How do you grip a surface where greasy side chains, charged groups and exposed backbone lie side by side? That was the problem posed by this site on bacterial thioredoxin, and the candidate was a 90-residue minibinder. Every structure described here, and every gain, loss or tie, was a computational estimate rather than a measurement.

The target: MQDAPVCGQCGQEVLPPAPFSLTDASFERFIAKSELPVVVDFWAEWCGPCKMMAPQFAQAAKLLQGRAVLTKVETDANPQVSVRNRIRSIPTLALYRGGQEVKRQSGVMPAQELVRWIGV

The starting binder: EEFEEEEEELEEAIKDVLELFKSFIKYVRENNLSPEEYYMAAMNLVFEIAEKYNEELAILAYRILIRLGRVKGKKEKEKALKAFMKKLKQ

Computed backbone of the complex, before any changes:
Amino acid sequence: MQDAPVCGQCGQEVLPPAPFSLTDASFERFIAKSELPVVVDFWAEWCGPCKMMAPQFAQAAKLLQGRAVLTKVETDANPQVSVRNRIRSIPTLALYRGGQEVKRQSGVMPAQELVRWIGV
Amino acid sequence: EEFEEEEEELEEAIKDVLELFKSFIKYVRENNLSPEEYYMAAMNLVFEIAEKYNEELAILAYRILIRLGRVKGKKEKEKALKAFMKKLKQ
């Protein structure tokens, strides 16, 4: 089922039109419970390339509505997620399926390349 | 009975971490790092701590390194580090 609602805080399906934030409190539960692939943009306010990635990531979220859930984590505010996922540089995009990370990519990608990279 | 051996190991670990932070602060001061370069250098230190000690200490180190990146001046960085090290001993 591609169009189920998911609550961003509790990990239940809501199909948001734009990327939404995960935190130290919500990350693990959301990743574990999502029936769709989850993409995470690890970012920070001081990061210039992250600002270039944000509009591409938002466009990809629109293009992939119902097929993948695009989320983001602000690394400065989420030390547990950042350390546990070994985020060495930002932006980093990570793809999760079935509760497990299947791949990651550092750097900026255009939306169309990101859609192909996610592969849904 | 006392946990003297464990307290000595904790004190040595705290001293090692403090020396790592001092070396890191010196490196940052001597190099004109971009915010991205600072983050990468900071995370290298965080993961060294995780490997040598544990994840909880690495998470605490991450928090202080983010704060250290916001403050200027050697004295301000040393104050932040000392406050952090006091929390480690509690």

The binder's helix 2 lay against target Trp46 and the stretch from Val83 to Ile90, while helix 3 covered Thr75 to Arg84. Each variant made one replacement in the best design so far, which I'll call the parent sequence.

## E36T

Binder Glu36, in helix 2, rested against target Trp46 and hydrogen-bonded to the backbone of Gly48. With E36T, predicted binding held steady. Threonine lost that bond and only grazed Trp46, while binder Glu51 gained a salt bridge to target Arg86. Either the old contacts mattered little or the new one compensated.

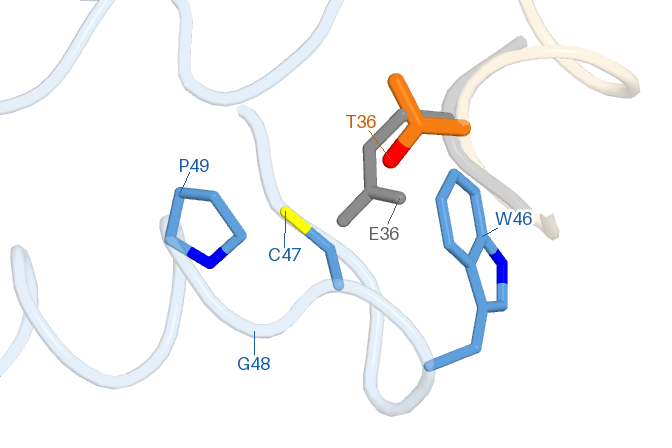
E36T, with the old side chain gray, the new one orange, and target Trp46, Gly48 and Pro49 blue. In every panel, a dashed line is a polar contact in that particular model; the discussion ignores those that don't recur across predictions.

## R63L

In helix 3, binder Arg63 leaned on target Pro79. Honestly, the R63L variant looked like a step backward in the prediction. Leucine still reached Pro79, but binder Met40 lost target Ser89. Perhaps a purely greasy side chain was poorly suited to a partly exposed spot.

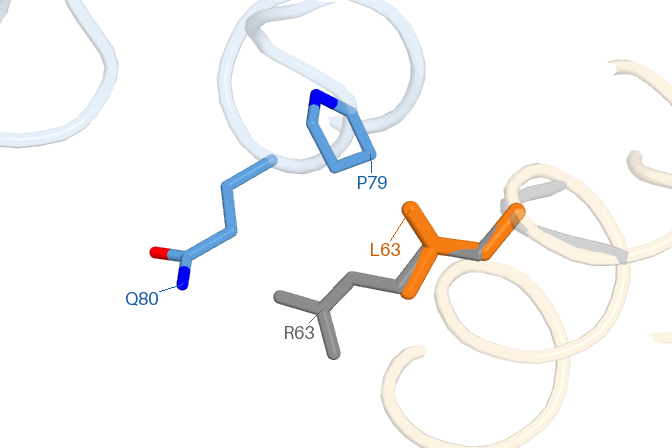
R63L beside target Pro79 and Gln80.

## R63Q

Glutamine then replaced the same arginine over target Pro79. The R63Q variant was predicted to leave the binder about as able to bind. The Pro79 contact remained, suggesting that polarity here mattered more than positive charge.

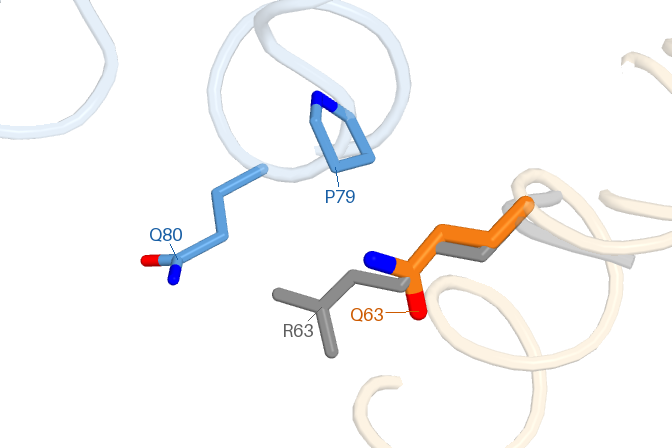
R63Q beside target Pro79 and Gln80.

## F47L

Binder Phe47, in helix 2, touched target Val83, Arg86, Ile87 and Arg88. With F47L, the parent sequence was outperformed in predicted binding, and the replacement was carried forward. Leucine kept only the arginines, and binder Met43 gained target Ser82 and Ile87, although binder Tyr39 lost target Ile90 and binder Met40 lost target Ser89. The smaller side chain may have let its neighbor settle in.

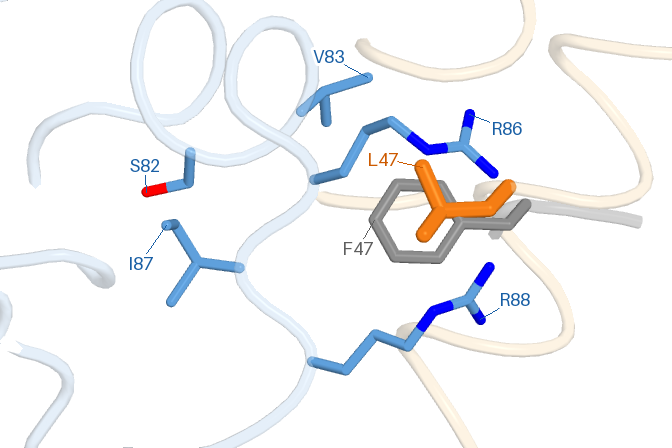
F47L among target Val83, Arg86, Ile87 and Arg88.

## Y39F

Binder Tyr39, in helix 2, lay against target Trp46, Arg88 and Ser89 and hydrogen-bonded to the backbone of Ile87. Y39F removed its hydroxyl. The computed verdict: an impaired binder. The ring kept its neighbors and added packing against Ile87 and Ile90, but the hydrogen bond vanished, as did some packing elsewhere. The hydroxyl probably helped position the helix.

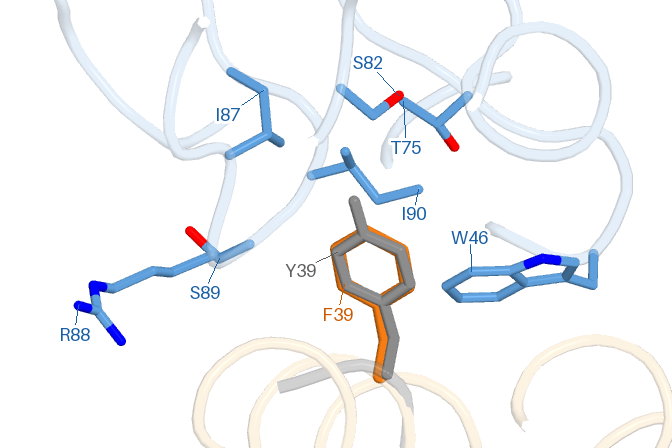
Y39F with target Trp46 and Ile87 through Ile90.

## A58S

Binder Ala58, in helix 3, just brushed target Val83. For A58S, the prediction was a probable wash. Serine made the same glancing contact and was presumably small enough to fit.

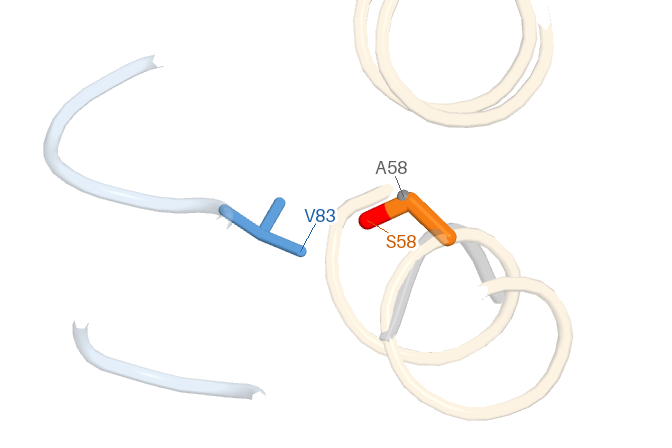
A58S near target Val83.

## L88A

Binder Leu88 sat in helix 4, with no lasting hold on the target. With L88A, predicted binding improved greatly, and this variant became the parent sequence. Alanine made no stable contact either, but binder Tyr39, Met43 and Ile59 gained target Thr75, Val83 and Pro79, respectively. The helices may have repacked, though the contacts at position 88 couldn't explain the gain.

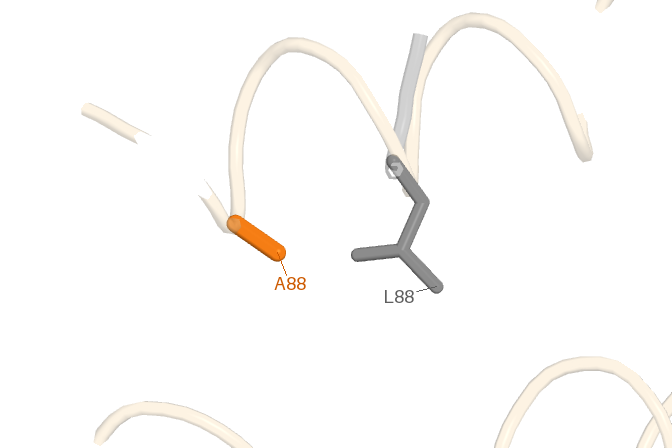
L88A, with the old binder laid onto the new pose and no target residue close enough to draw.

## Y39F with Ala88 in place

Binder Tyr39 now touched target Thr75 as well as its earlier partners, and Y39F came up again. Frankly, the modelled variant looked like a step backward. Phenylalanine added packing against target Ile87 and Ile90 but couldn't bond to the backbone, and binder Met43 again lost target Ser82. Extra packing seemed a poor substitute for that hydrogen bond.

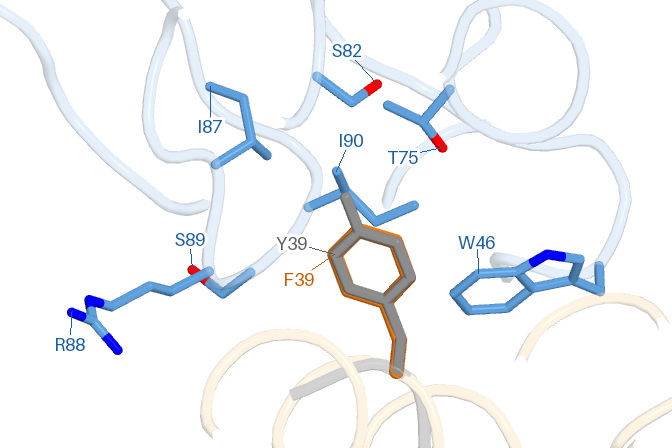
Y39F with target Trp46, Thr75 and Ile87 through Ile90.

## Y62F

Binder Tyr62, in helix 3, hydrogen-bonded to the backbone of target Thr75 and nestled against Thr75, Pro79, Ser82 and Val83. The Y62F variant was expected to bind about as well as the parent sequence. The ring kept all that packing, and binder Tyr39 added packing against target Ile87. This hydroxyl was apparently dispensable.

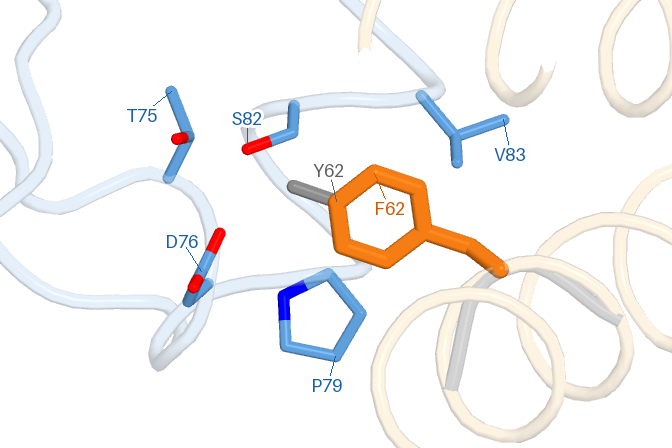
Y62F among target Thr75, Pro79, Ser82 and Val83.

## Y62K

Y62K exchanged that same ring, lying over target Thr75, Pro79, Ser82 and Val83, for a flexible, charged chain. The parent sequence remained by far the better predicted binder. Lysine hydrogen-bonded to the Thr75 backbone and to Ser82, but kept packing only against Pro79 and Val83. Polar bonds apparently couldn't replace a broad aromatic face.

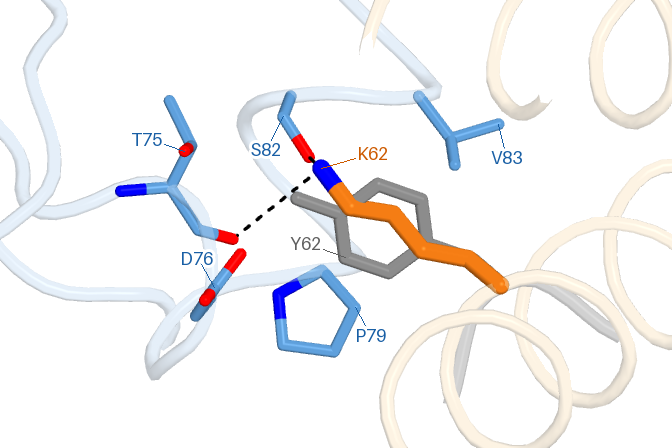
Y62K among target Thr75, Pro79, Ser82 and Val83.

## E56R

E56R reversed the charge of binder Glu56, a helix 3 residue with no regular partner on the target. The computed verdict: an equivalent binder. Arginine found no partner either, which probably explained the indifference.

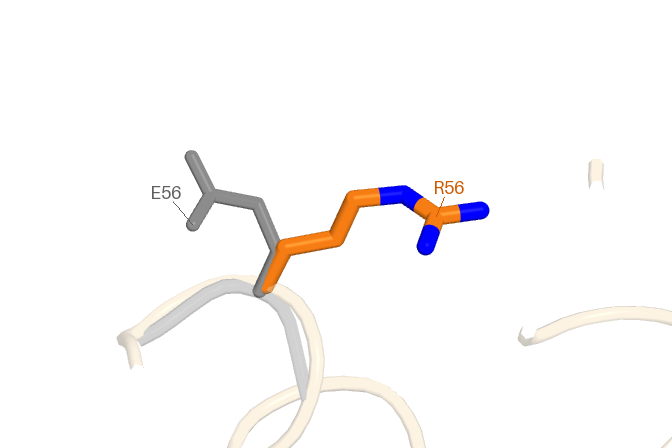
E56R, with no target residue close enough to draw.

## A58P

Proline next replaced binder Ala58, at the fringe of target Val83. For A58P, the prediction was a probable impairment, and a large one. The faint Val83 contact persisted, but binder Tyr39 lost target Thr75 and binder Met43 lost Val83. Proline lacks the backbone hydrogen that a helix uses for bonding, so it likely distorted helix 3.

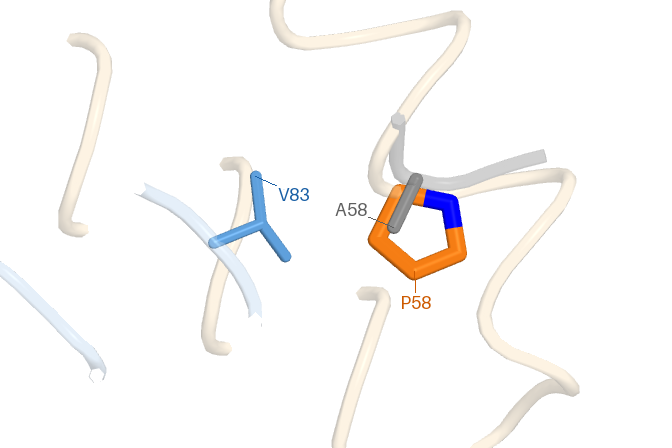
A58P near target Val83.

## N44Q

Binder Asn44, in helix 2, hydrogen-bonded to target Arg88. With the longer amide of N44Q, computed binding held steady. Glutamine let go of Arg88, while binder Met40 gained target Ser89 and binder Tyr39 lost target Thr75. The bond seemed to contribute little.

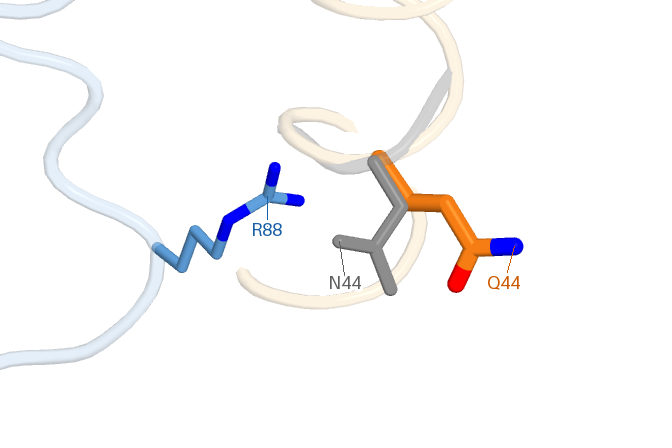
N44Q near target Arg88.

## R70M

Binder Arg70, in helix 3, formed a salt bridge with target Asp76. Honestly, R70M looked like a long step backward in the prediction. Uncharged methionine made no lasting contact, and no other contacts changed, which pointed to the lost charge pair as the cause.

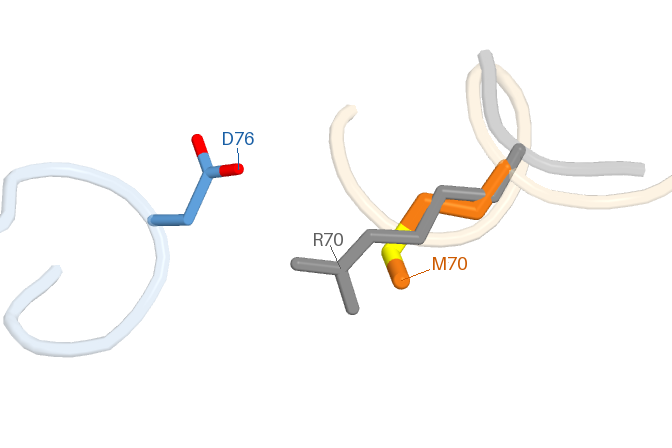
R70M near target Asp76.

## N44D

N44D put a negative charge where binder Asn44 hydrogen-bonded to target Arg88. This variant was predicted to leave the binder about as able to bind. Aspartate formed a salt bridge with Arg88, and binder Met40 gained target Ser89. The cost of pulling water away from the charges may have cancelled their attraction.

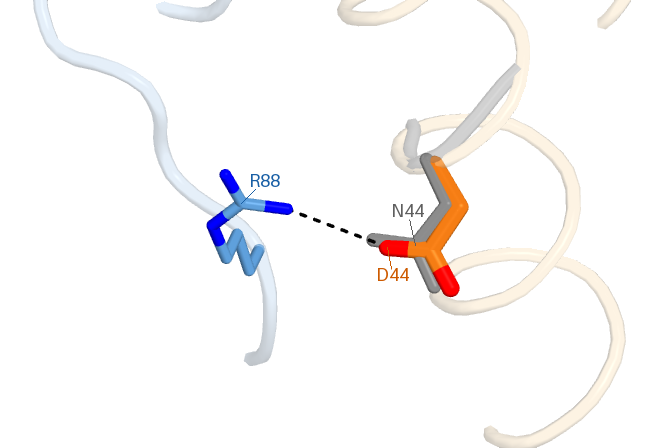
N44D near target Arg88.

## A58I

A58I brought a branched side chain to binder Ala58, which only skimmed target Val83. With this replacement, the parent sequence was predicted to be much the better binder. The variant couldn't be placed reliably on the target, so there were no contacts to interpret. Since serine was tolerated, crowding was a reasonable guess.

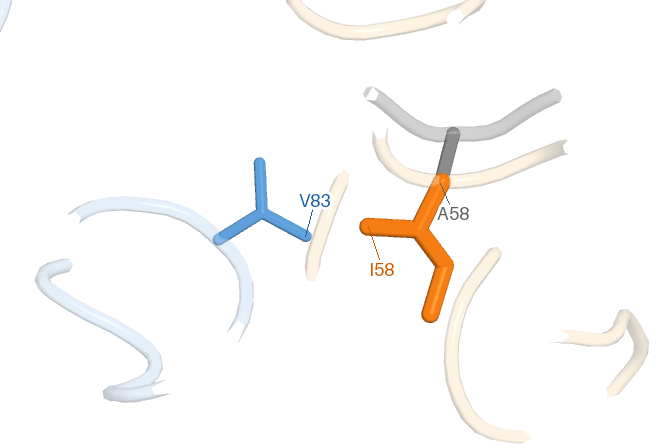
A58I near target Val83, with the variant laid onto the earlier design's pose.

## N44E

N44E offered target Arg88 a longer, acidic side chain in place of its hydrogen-bond partner, binder Asn44. The computed verdict: an equivalent binder. Glutamate didn't hold on to the target, and the surrounding contacts shifted as they had with glutamine. Position 44 appeared to matter little, whether or not it engaged Arg88.

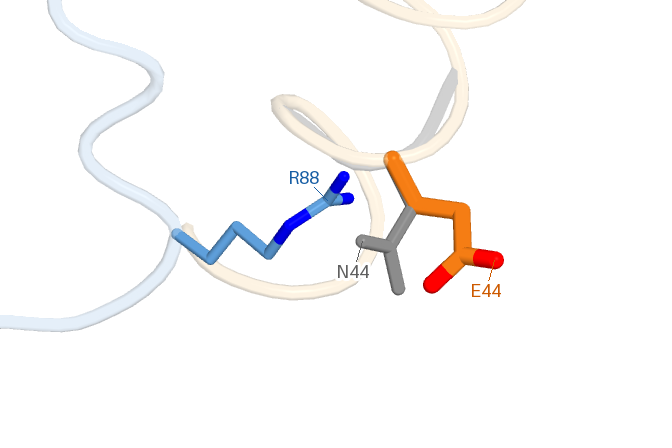
N44E near target Arg88.

## V46L

Binder Val46, in helix 2, sat against target Val83. For V46L, the prediction was a probable severe impairment. Although larger, leucine lost that contact, and binder Met43 lost target Ser82 and Val83. New contacts elsewhere, including a salt bridge from binder Glu51 to target Arg86, didn't compensate. The extra bulk may have disrupted a snug patch.

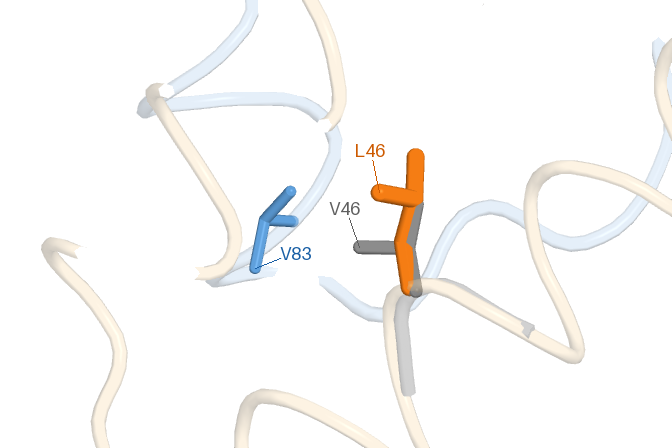
V46L near target Val83.

## P35L

Binder Pro35, in helix 2, rested against target Trp46. With P35L, predicted binding deteriorated. Leucine lost the tryptophan, which binder Met40 and Met43 now touched, and binder Tyr39 lost target Thr75, Arg88 and its bond to the Ile87 backbone. Proline had probably helped seat this end of the helix.

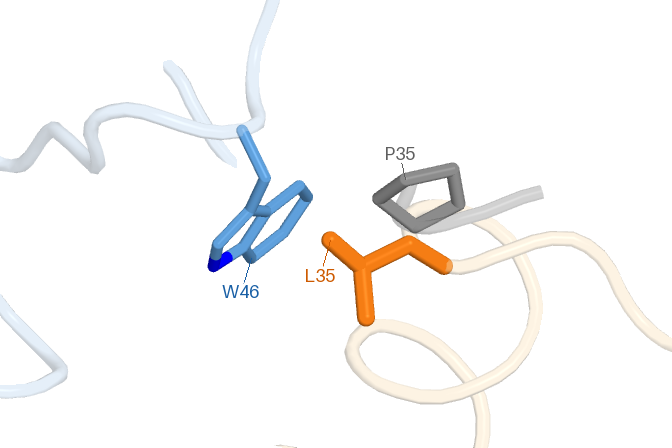
P35L near target Trp46, with the old binder laid onto the new pose.

## What the predictions favored

The best design carried F47L and L88A. It was predicted to bind far better than the start, and its interface was modelled with confidence.

Its sequence: EEFEEEEEELEEAIKDVLELFKSFIKYVRENNLSPEEYYMAAMNLVLEIAEKYNEELAILAYRILIRLGRVKGKKEKEKALKAFMKKAKQ

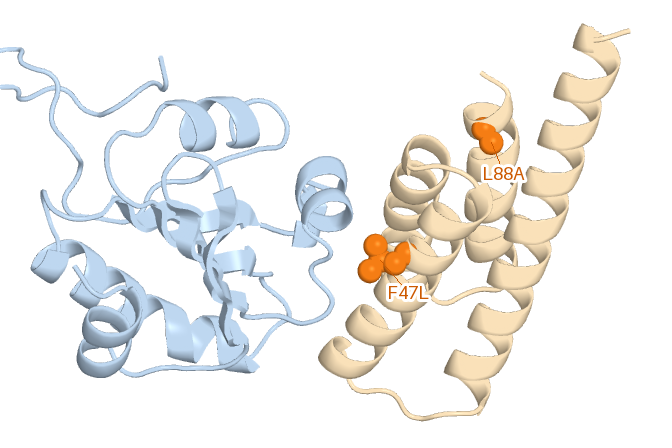
The final complex, with the target pale blue, the binder pale orange, and the F47L and L88A side chains as orange spheres.

So what did this target want? In binder helix 2, the predictions favored proline at 35 against target Trp46, tyrosine at 39 bonding to the target's Ile87 backbone, and compact valine at 46, joining Met43 over target Val83. Leucine was preferred to phenylalanine at 47. In helix 3, they favored an aromatic ring at 62, a polar side chain at 63, and arginine at 70 opposite target Asp76. Away from the interface, they preferred alanine to leucine at binder position 88.

Binder positions 36, 44 and 56 tolerated the replacements tried. The predictions argued against losing the hydroxyl at 39, the ring at 62 or the charge at 70, against leucine at 35, 46 or 63, and against proline or bulk at 58.